Single edits to a nanobody modelled against toxin CcdB

The target was the toxin CcdB from Alphaproteobacteria: MAALDIHANPEPRTRGAMPYVIELQANLLSDLNTRLVAPLAPARLYKGAIPHLNPVIDIAGEPHVLLTHQMAALPARLFAAPPVANAEEHRYEIVAAVDFLVTGI

The starting binder was a 125-residue nanobody: QVQLVESGGGSVQAGGSLRLSCAASGTTSNIHAMGWFRQAPGKEREGVAALFKGFDRTYYADSVKGRFTVSLDNAKNTVYLQMNSLKPEDTALYYCAAADGIVDPALFEEYVDYWGQGTQVTVSA

Structure prediction before any mutation:
């Protein structure tokens, strides 16, 4: 199952627009030296969310848009600090968004 | 509000270069996307190049890749378009465009909030 841990965005250049990233990689694959992540942007600032592809995730009481189509692989060492949240309550929507990205259905 | 003022257009022979500038003024703190569109007579407006600060990413139309470079001077709120190896088919009115907020790069034109008046580029054979 994917970890769905939410971390502060480790990239300073994009942190202002996308304050968080979410791990989409399965926990079984935690021995890999990379993590597949997607960014989260504040819903109040983001324009152009695509239905099913970009679900809304609450983080600390604020809605954020998951930018599923903007996935990146980052070095695992960037996620040593504890996560700030976890998106388990949105698991079904997140998995459906990844399925939609890959299959179009 | 935001005002966009283009400059640097003109006439040049094929193979030449021009540099367009677009200075943004007003309430620019939420501008995360800026770029260039062009429209030739009798044709639809098309995207040329854009810069998306929220994604640390640039975009170029296939027809201009390798010849045009978009860049930004944050201190001056000015976006530039360096146009090299110009061709007659690059002749068009070039518009600066900007959007408030975070815009998916694939949807930029749909969410442009501010347009410049345009600057003419004419490339003669």
């Amino acid at each position: 199952m994917a970890a769905l841990d939410i971390h502060a965005n480790p990239e300073p250049r994009t942190r202002g627009a996308m304050p968080y990233v979410i791990e989409l990689q399965a926990n079984l694959l935690s021995d890999l030296n990379t993590r597949l992540v997607a960014p989260l942007a504040p819903a109040r600032l983001y324009k152009g969310a695509i239905p099913h592809l970009n679900p809304v995730i609450d983080i600390a009481g604020e809605p954020h848009v998951l930018l599923t189509h903007q996935m990146a692989a980052l070095p695992a060492r960037l996620f040593a600090a504890p996560p700030v949240a976890n998106a388990e309550e949105h698991r079904y929507e997140i998995v459906a968004a990844v399925d939609f990205l890959v299959t179009g259905i | 509000q935001v005002q966009l003022v283009e400059s640097g257009g003109g006439s040049v022979q094929a193979g030449g270069s021009l540099r367009l500038s677009c200075a943004a003024s007003g309430t620019t703190s939420n501008i995360h996307a800026m770029g260039w569109f062009r429209q030739a007579p009798g044709k639809e407006r098309e995207g040329v190049a854009a810069l998306f600060k929220g994604f640390d990413r640039t975009y170029y139309a296939d027809s201009v890749k390798g010849r045009f470079t978009v860049s930004l001077d944050n201190a001056k709120n000015t976006v530039y378009l360096q146009m090299n190896s110009l061709k007659p088919e690059d002749t068009a009115l070039y518009y600066c465009a900007a959007a408030d907020g975070i815009v998916d790069p694939a949807l930029f034109e749909e969410y442009v909030d501010y347009w410049g008046q345009g600057t003419q580029v004419t490339v003669s054979a």

The site on the target comprised loop residues Arg13, Thr14, Met18, Tyr46 to Gly48, Leu67, His69 and Gln70, with neighboring helical residues such as Ala17, Arg44 and Leu45. The nanobody met it mainly through its CDR2 and CDR3 loops. Residues are numbered sequentially along each chain, not by an antibody scheme. All structures and binding outcomes were computed predictions rather than experimental measurements. Each variant carried one edit to the current lead, initially the starting design, and was compared with it.

Tyr111 to Ser, in CDR3, was disfavored by the calculation. The tyrosine had rested against the target's Lys47 and Gly48, a surface that serine is probably too short to cover. The variant could not be placed reliably on the target.

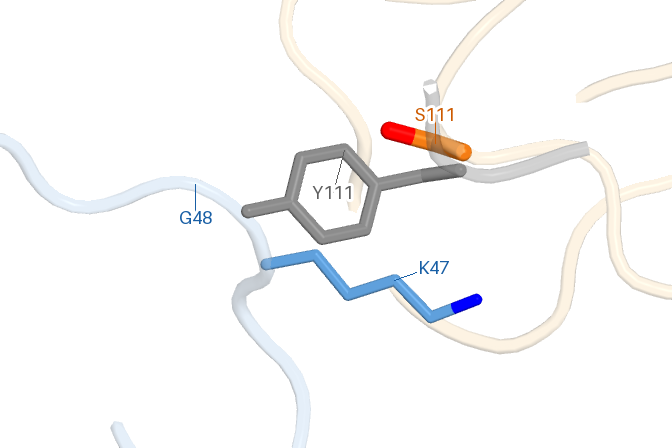
Tyr111 to Ser beside the target's Lys47 and Gly48, with the old side chain in gray, the new one in orange and target residues in blue. The close-ups each come from a single predicted structure, whose polar contacts are dashed; the discussion ignores those that don't recur across predictions.

Gly54 to Asp, in CDR2, scored far below the current lead. The glycine had only grazed the target's Thr14, Ala17 and Met18, and the variant had no dependable binding mode. A side chain may have crowded this spot or strained the loop.

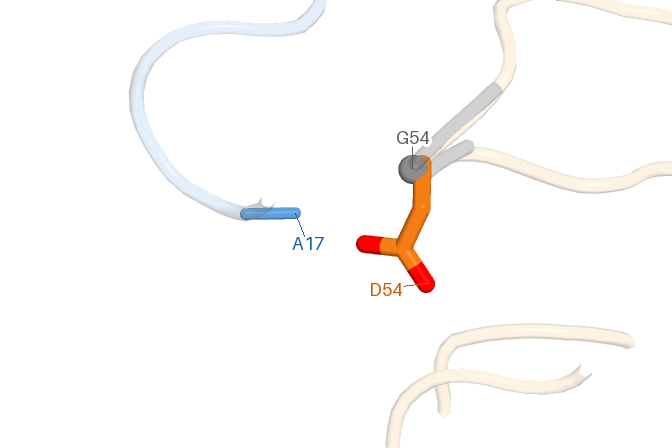
Gly54 to Asp near the target's Ala17.

Ile102 to Leu, in CDR3, scored about level with the current lead and was not retained. Both residues lay against the target's Ala17, Leu45 and Tyr46 and formed main-chain hydrogen bonds with Leu45 and Lys47. Either hydrophobic shape apparently suited this patch.

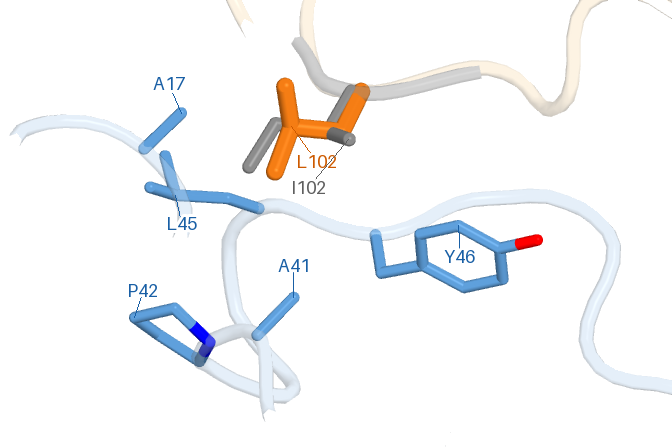
Ile102 to Leu among the target's Ala17, Ala41, Pro42, Leu45 and Tyr46.

With Tyr111 to Gln, the nanobody was less likely to bind, by the model, and its position became uncertain. Glutamine is longer than serine but also lacks the flat ring that had covered the target's Lys47 and Gly48.

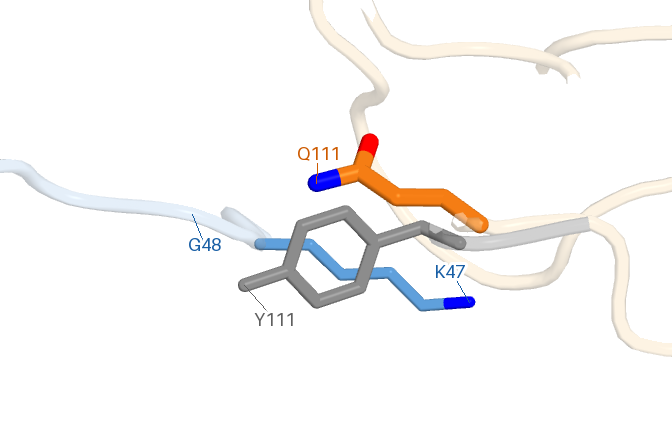
Tyr111 to Gln beside the target's Lys47 and Gly48.

Phe55 to Ile, in CDR2, was strongly disfavored. The phenyl ring had nestled against the target's Met18, Leu67 and Gln70, whereas the variant found no convincing fit. Hydrophobicity alone seemed insufficient without the ring's reach and shape.

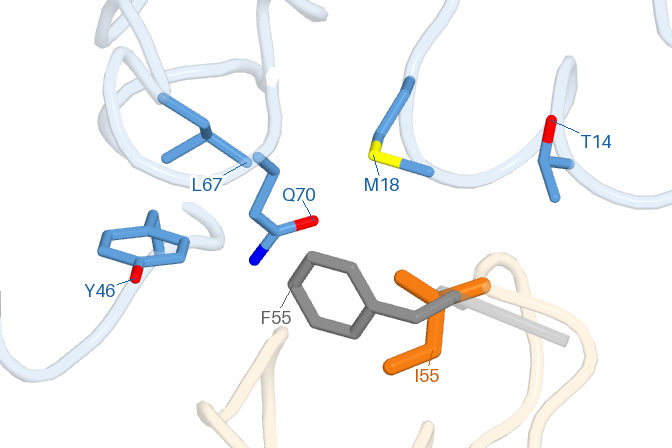
Phe55 to Ile with the target's Thr14, Met18, Tyr46, Leu67 and Gln70.

Gly54 to His made binding much less likely in the model, which left the complex unresolved. Histidine and aspartate differ in charge and shape, so their shared result suggested little room beside the target's Ala17, or a need for glycine's backbone freedom.

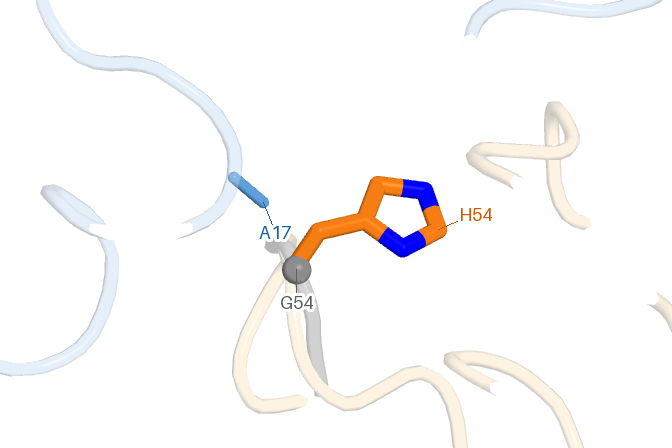
Gly54 to His near the target's Ala17.

Phe55 to Val fell far below the current lead and gave no trustworthy placement. Valine is smaller still than isoleucine and presumably could not span the target's Met18, Leu67 and Gln70 as the ring had.

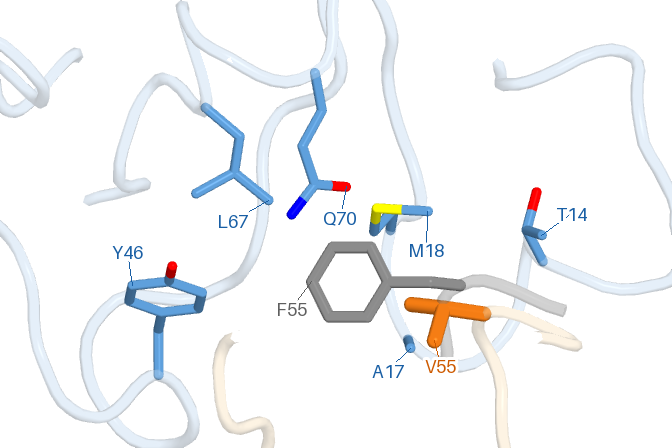
Phe55 to Val with nearby target residues, including Met18, Leu67 and Gln70.

The calculation strongly disfavored Val103 to Thr, in CDR3. The valine had leaned on the target's Lys47, and the variant could not be docked with confidence. Because threonine swaps a methyl for a hydroxyl at nearly constant size, the loss of nonpolar character was the likely cause.

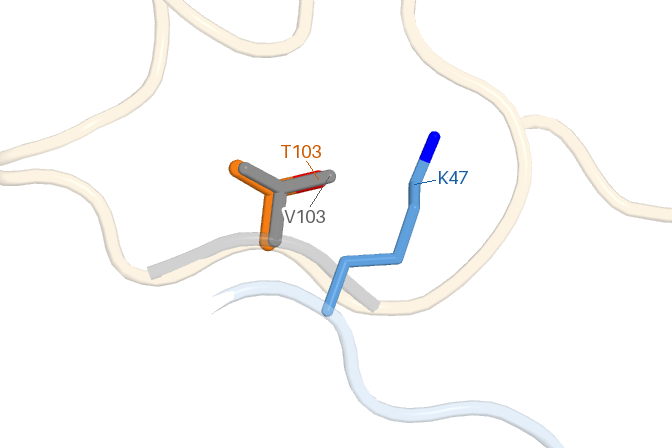
Val103 to Thr beside the target's Lys47.

Ala99 to Val, in CDR3, was favored by the calculation, and this variant became the current lead. Alanine had only brushed the target's Lys47, while valine packed against it, plausibly along the hydrocarbon part of the lysine. The binder's Asn30, in CDR1, also gained contact with the target's Leu45.

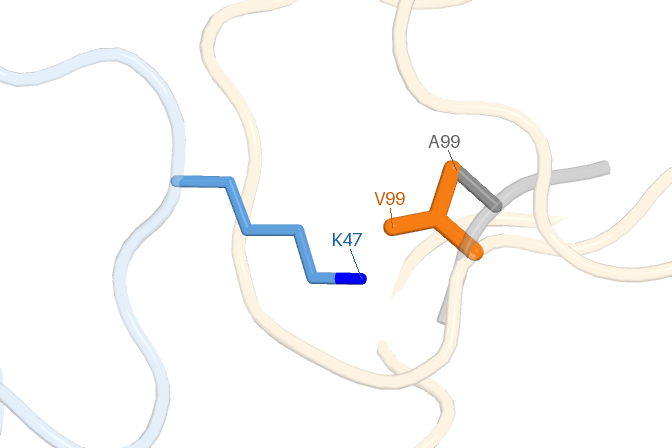
Ala99 to Val beside the target's Lys47.

Tyr111 to Gln, now in the Val99 background, scored far below the current lead. A backbone hydrogen bond to the target's Lys47 took the place of the ring's packing on Lys47 and Gly48, and apparently did not compensate for it.

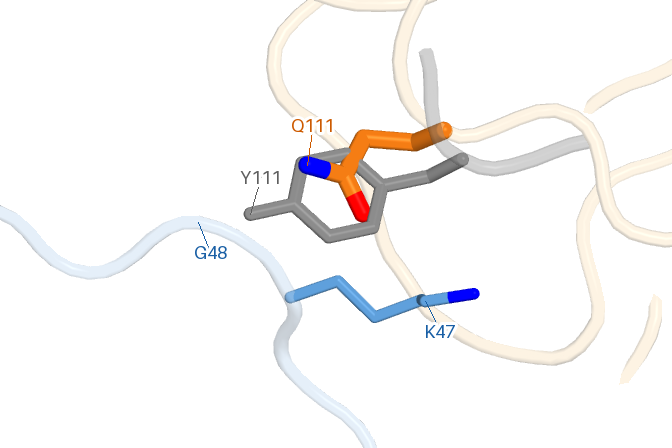
Tyr111 to Gln in the Val99 background, with the target's Lys47 and Gly48.

Asn30 to Asp made the nanobody more likely to bind, by the model, and was carried forward with Val99. Aspartate kept the contact with the target's Leu45 and added a salt bridge to Arg44, while the binder's Val103 regained packing on Lys47. The gain probably came from placing a negative charge beside the arginine without adding bulk.

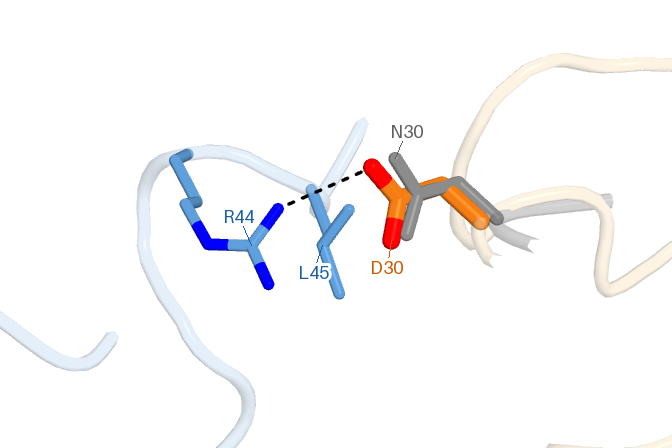
Asn30 to Asp with the target's Arg44 and Leu45.

Asp100 to Glu, in CDR3, scored below the current lead. Both the negative charge and the backbone hydrogen bond to the target's Lys47 were preserved, so the contacts did not explain the decline.

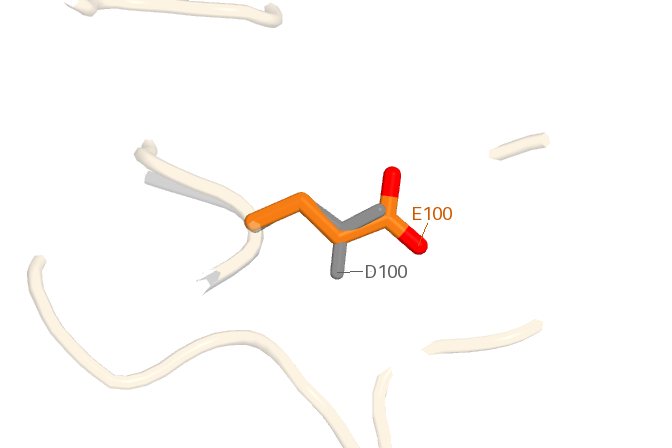
Asp100 to Glu, with no target residue close enough to be drawn.

Ala106 to Gly, also in CDR3, scored above the current lead and was kept alongside Asp30 and Val99. Neither residue touched the target consistently, leaving no direct explanation. Glycine may have let the loop settle more easily into its bound shape.

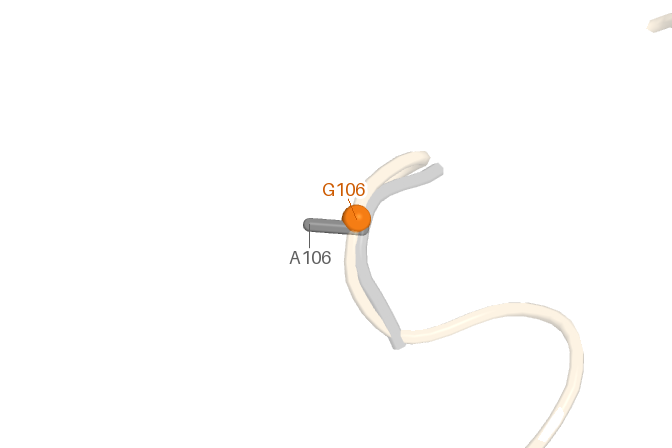
Ala106 to Gly, with no target residue near enough to be shown.

Asp100 to Thr was heavily disfavored, although the backbone hydrogen bond to the target's Lys47 again survived. Taken with the glutamate result, this suggested that both the length and the charge of aspartate mattered, perhaps in shaping CDR3.

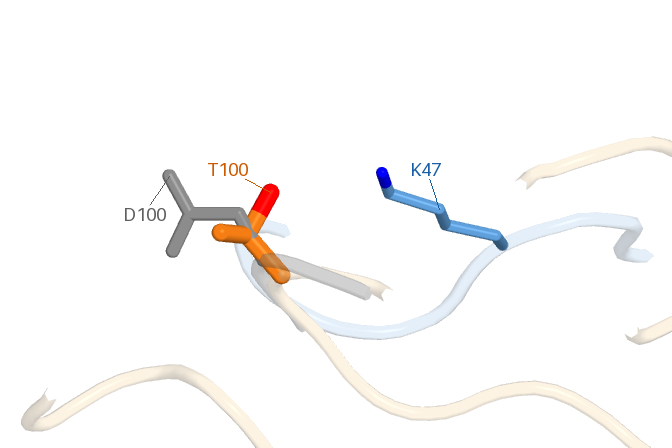
Asp100 to Thr near the target's Lys47.

After Gly101 to Leu, in CDR3, modelled binding was much less likely. The glycine had lightly touched the target's Leu45 and Lys47, and the variant had no well-defined position. A bulky side chain may have disturbed the main-chain hydrogen bonds made by the binder's flanking Asp100 and Ile102.

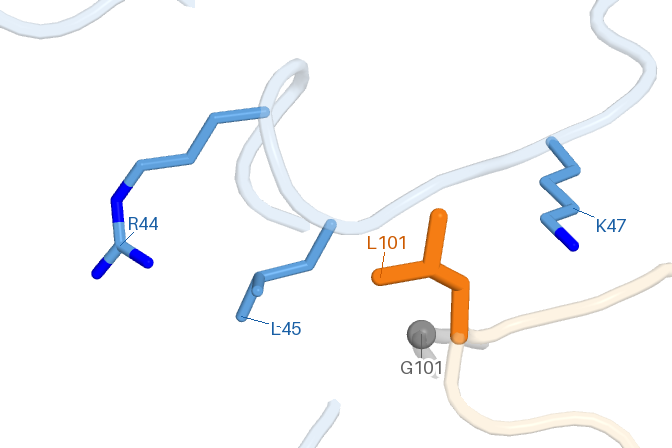
Gly101 to Leu with the target's Arg44, Leu45 and Lys47.

Ile102 to Glu scored far below the current lead. Glutamate kept the main-chain hydrogen bonds and the contact with the target's Tyr46 but lost the packing on Ala17 and Leu45. Elsewhere, the binder's Val99 lost its packing on the target's Lys47, and the hydrogen bond from the binder's Asp104 to Tyr46 gave way to a backbone one. Since leucine had been tolerated, a charge on this largely nonpolar patch was the probable fault.

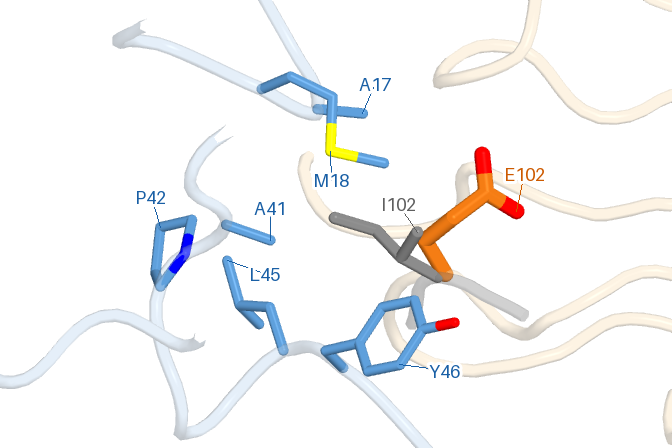
Ile102 to Glu with nearby target residues, including Ala17, Leu45 and Tyr46.

Val99 to Arg was strongly disfavored by the calculation, and no reliable complex emerged. A compact nonpolar group against the target's Lys47 had become a long, positive one, which could both crowd and repel the lysine.

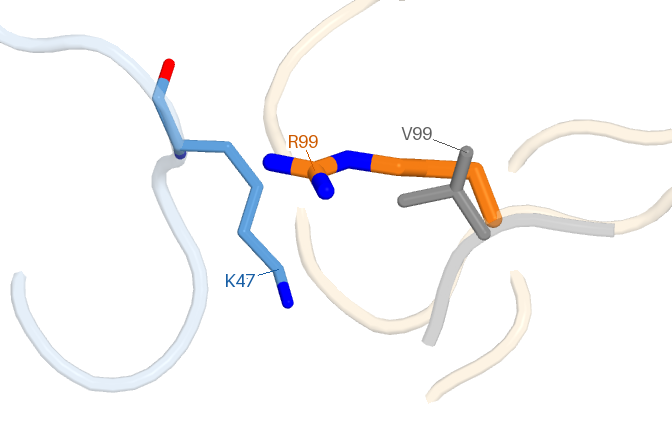
Val99 to Arg beside the target's Lys47, with the variant laid onto the earlier design's pose.

Gly101 to Asn left the nanobody far less likely to bind, by the model, and its placement in doubt. A polar side chain thus did no better than leucine near the target's Leu45 and Lys47, again pointing to limited space or a backbone shape suited to glycine.

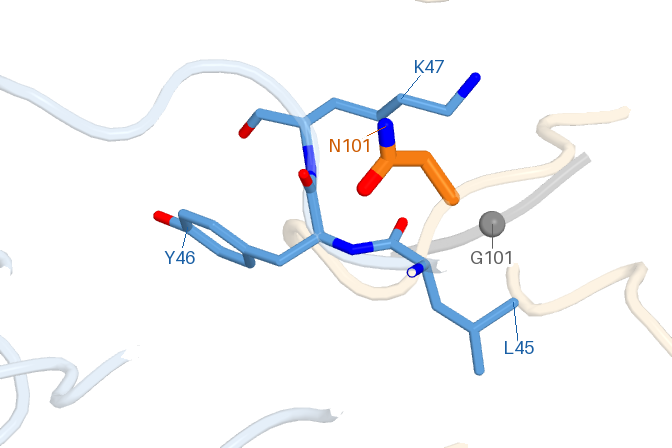
Gly101 to Asn with the target's Leu45, Tyr46 and Lys47, the variant being laid onto the earlier design's pose.

Asp104 to Thr, in CDR3, scored far below the current lead. Aspartate had formed hydrogen bonds with the target's Tyr46 and His69, while threonine merely rested against Tyr46. Its hydroxyl apparently could not stand in for the carboxylate.

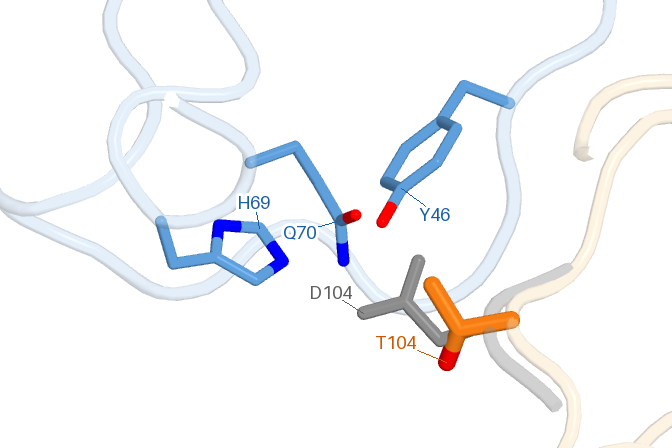
Asp104 to Thr with the target's Tyr46, His69 and Gln70.

The best design overall combined Asn30 to Asp, Ala99 to Val and Ala106 to Gly. It scored far above the starting design, and its interface was predicted with confidence. Its sequence was: QVQLVESGGGSVQAGGSLRLSCAASGTTSDIHAMGWFRQAPGKEREGVAALFKGFDRTYYADSVKGRFTVSLDNAKNTVYLQMNSLKPEDTALYYCAAVDGIVDPGLFEEYVDYWGQGTQVTVSA

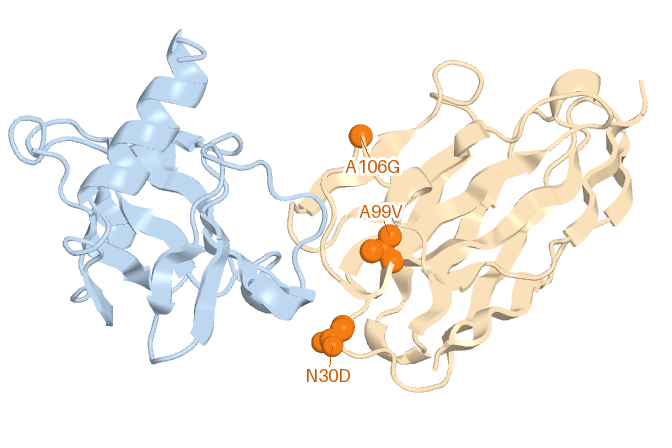
The whole final complex, with the target in pale blue, the binder in pale orange and side chains that differ from the start as orange spheres.

The predictions favored a binder built around the target's stretch from Arg44 to Gly48, especially Lys47. That lysine received packing from the binder's Val99 and Tyr111, backbone hydrogen bonds from Asp100 and Ile102, and a salt bridge from Asp113. Isoleucine or leucine at binder position 102 suited the target's Ala17, Leu45 and Tyr46, and phenylalanine at position 55 suited Met18, Leu67 and Gln70. Aspartate was preferred at binder position 30, opposite the target's Arg44, at 104, opposite Tyr46 and His69, and at 100. The binder's Asp56 also paired with the target's Arg13 and its His32 lay against Ala17, though these two, like Asp113, were never varied.

The calculations preferred glycine at binder positions 54, 101 and 106, and valine at 99 and 103. They argued against adding side chains at 54 or 101, removing the aromatic rings at 55 or 111, replacing the aspartates at 100 or 104, and placing a long positive residue at 99, an acidic one at 102 or a polar one at 103.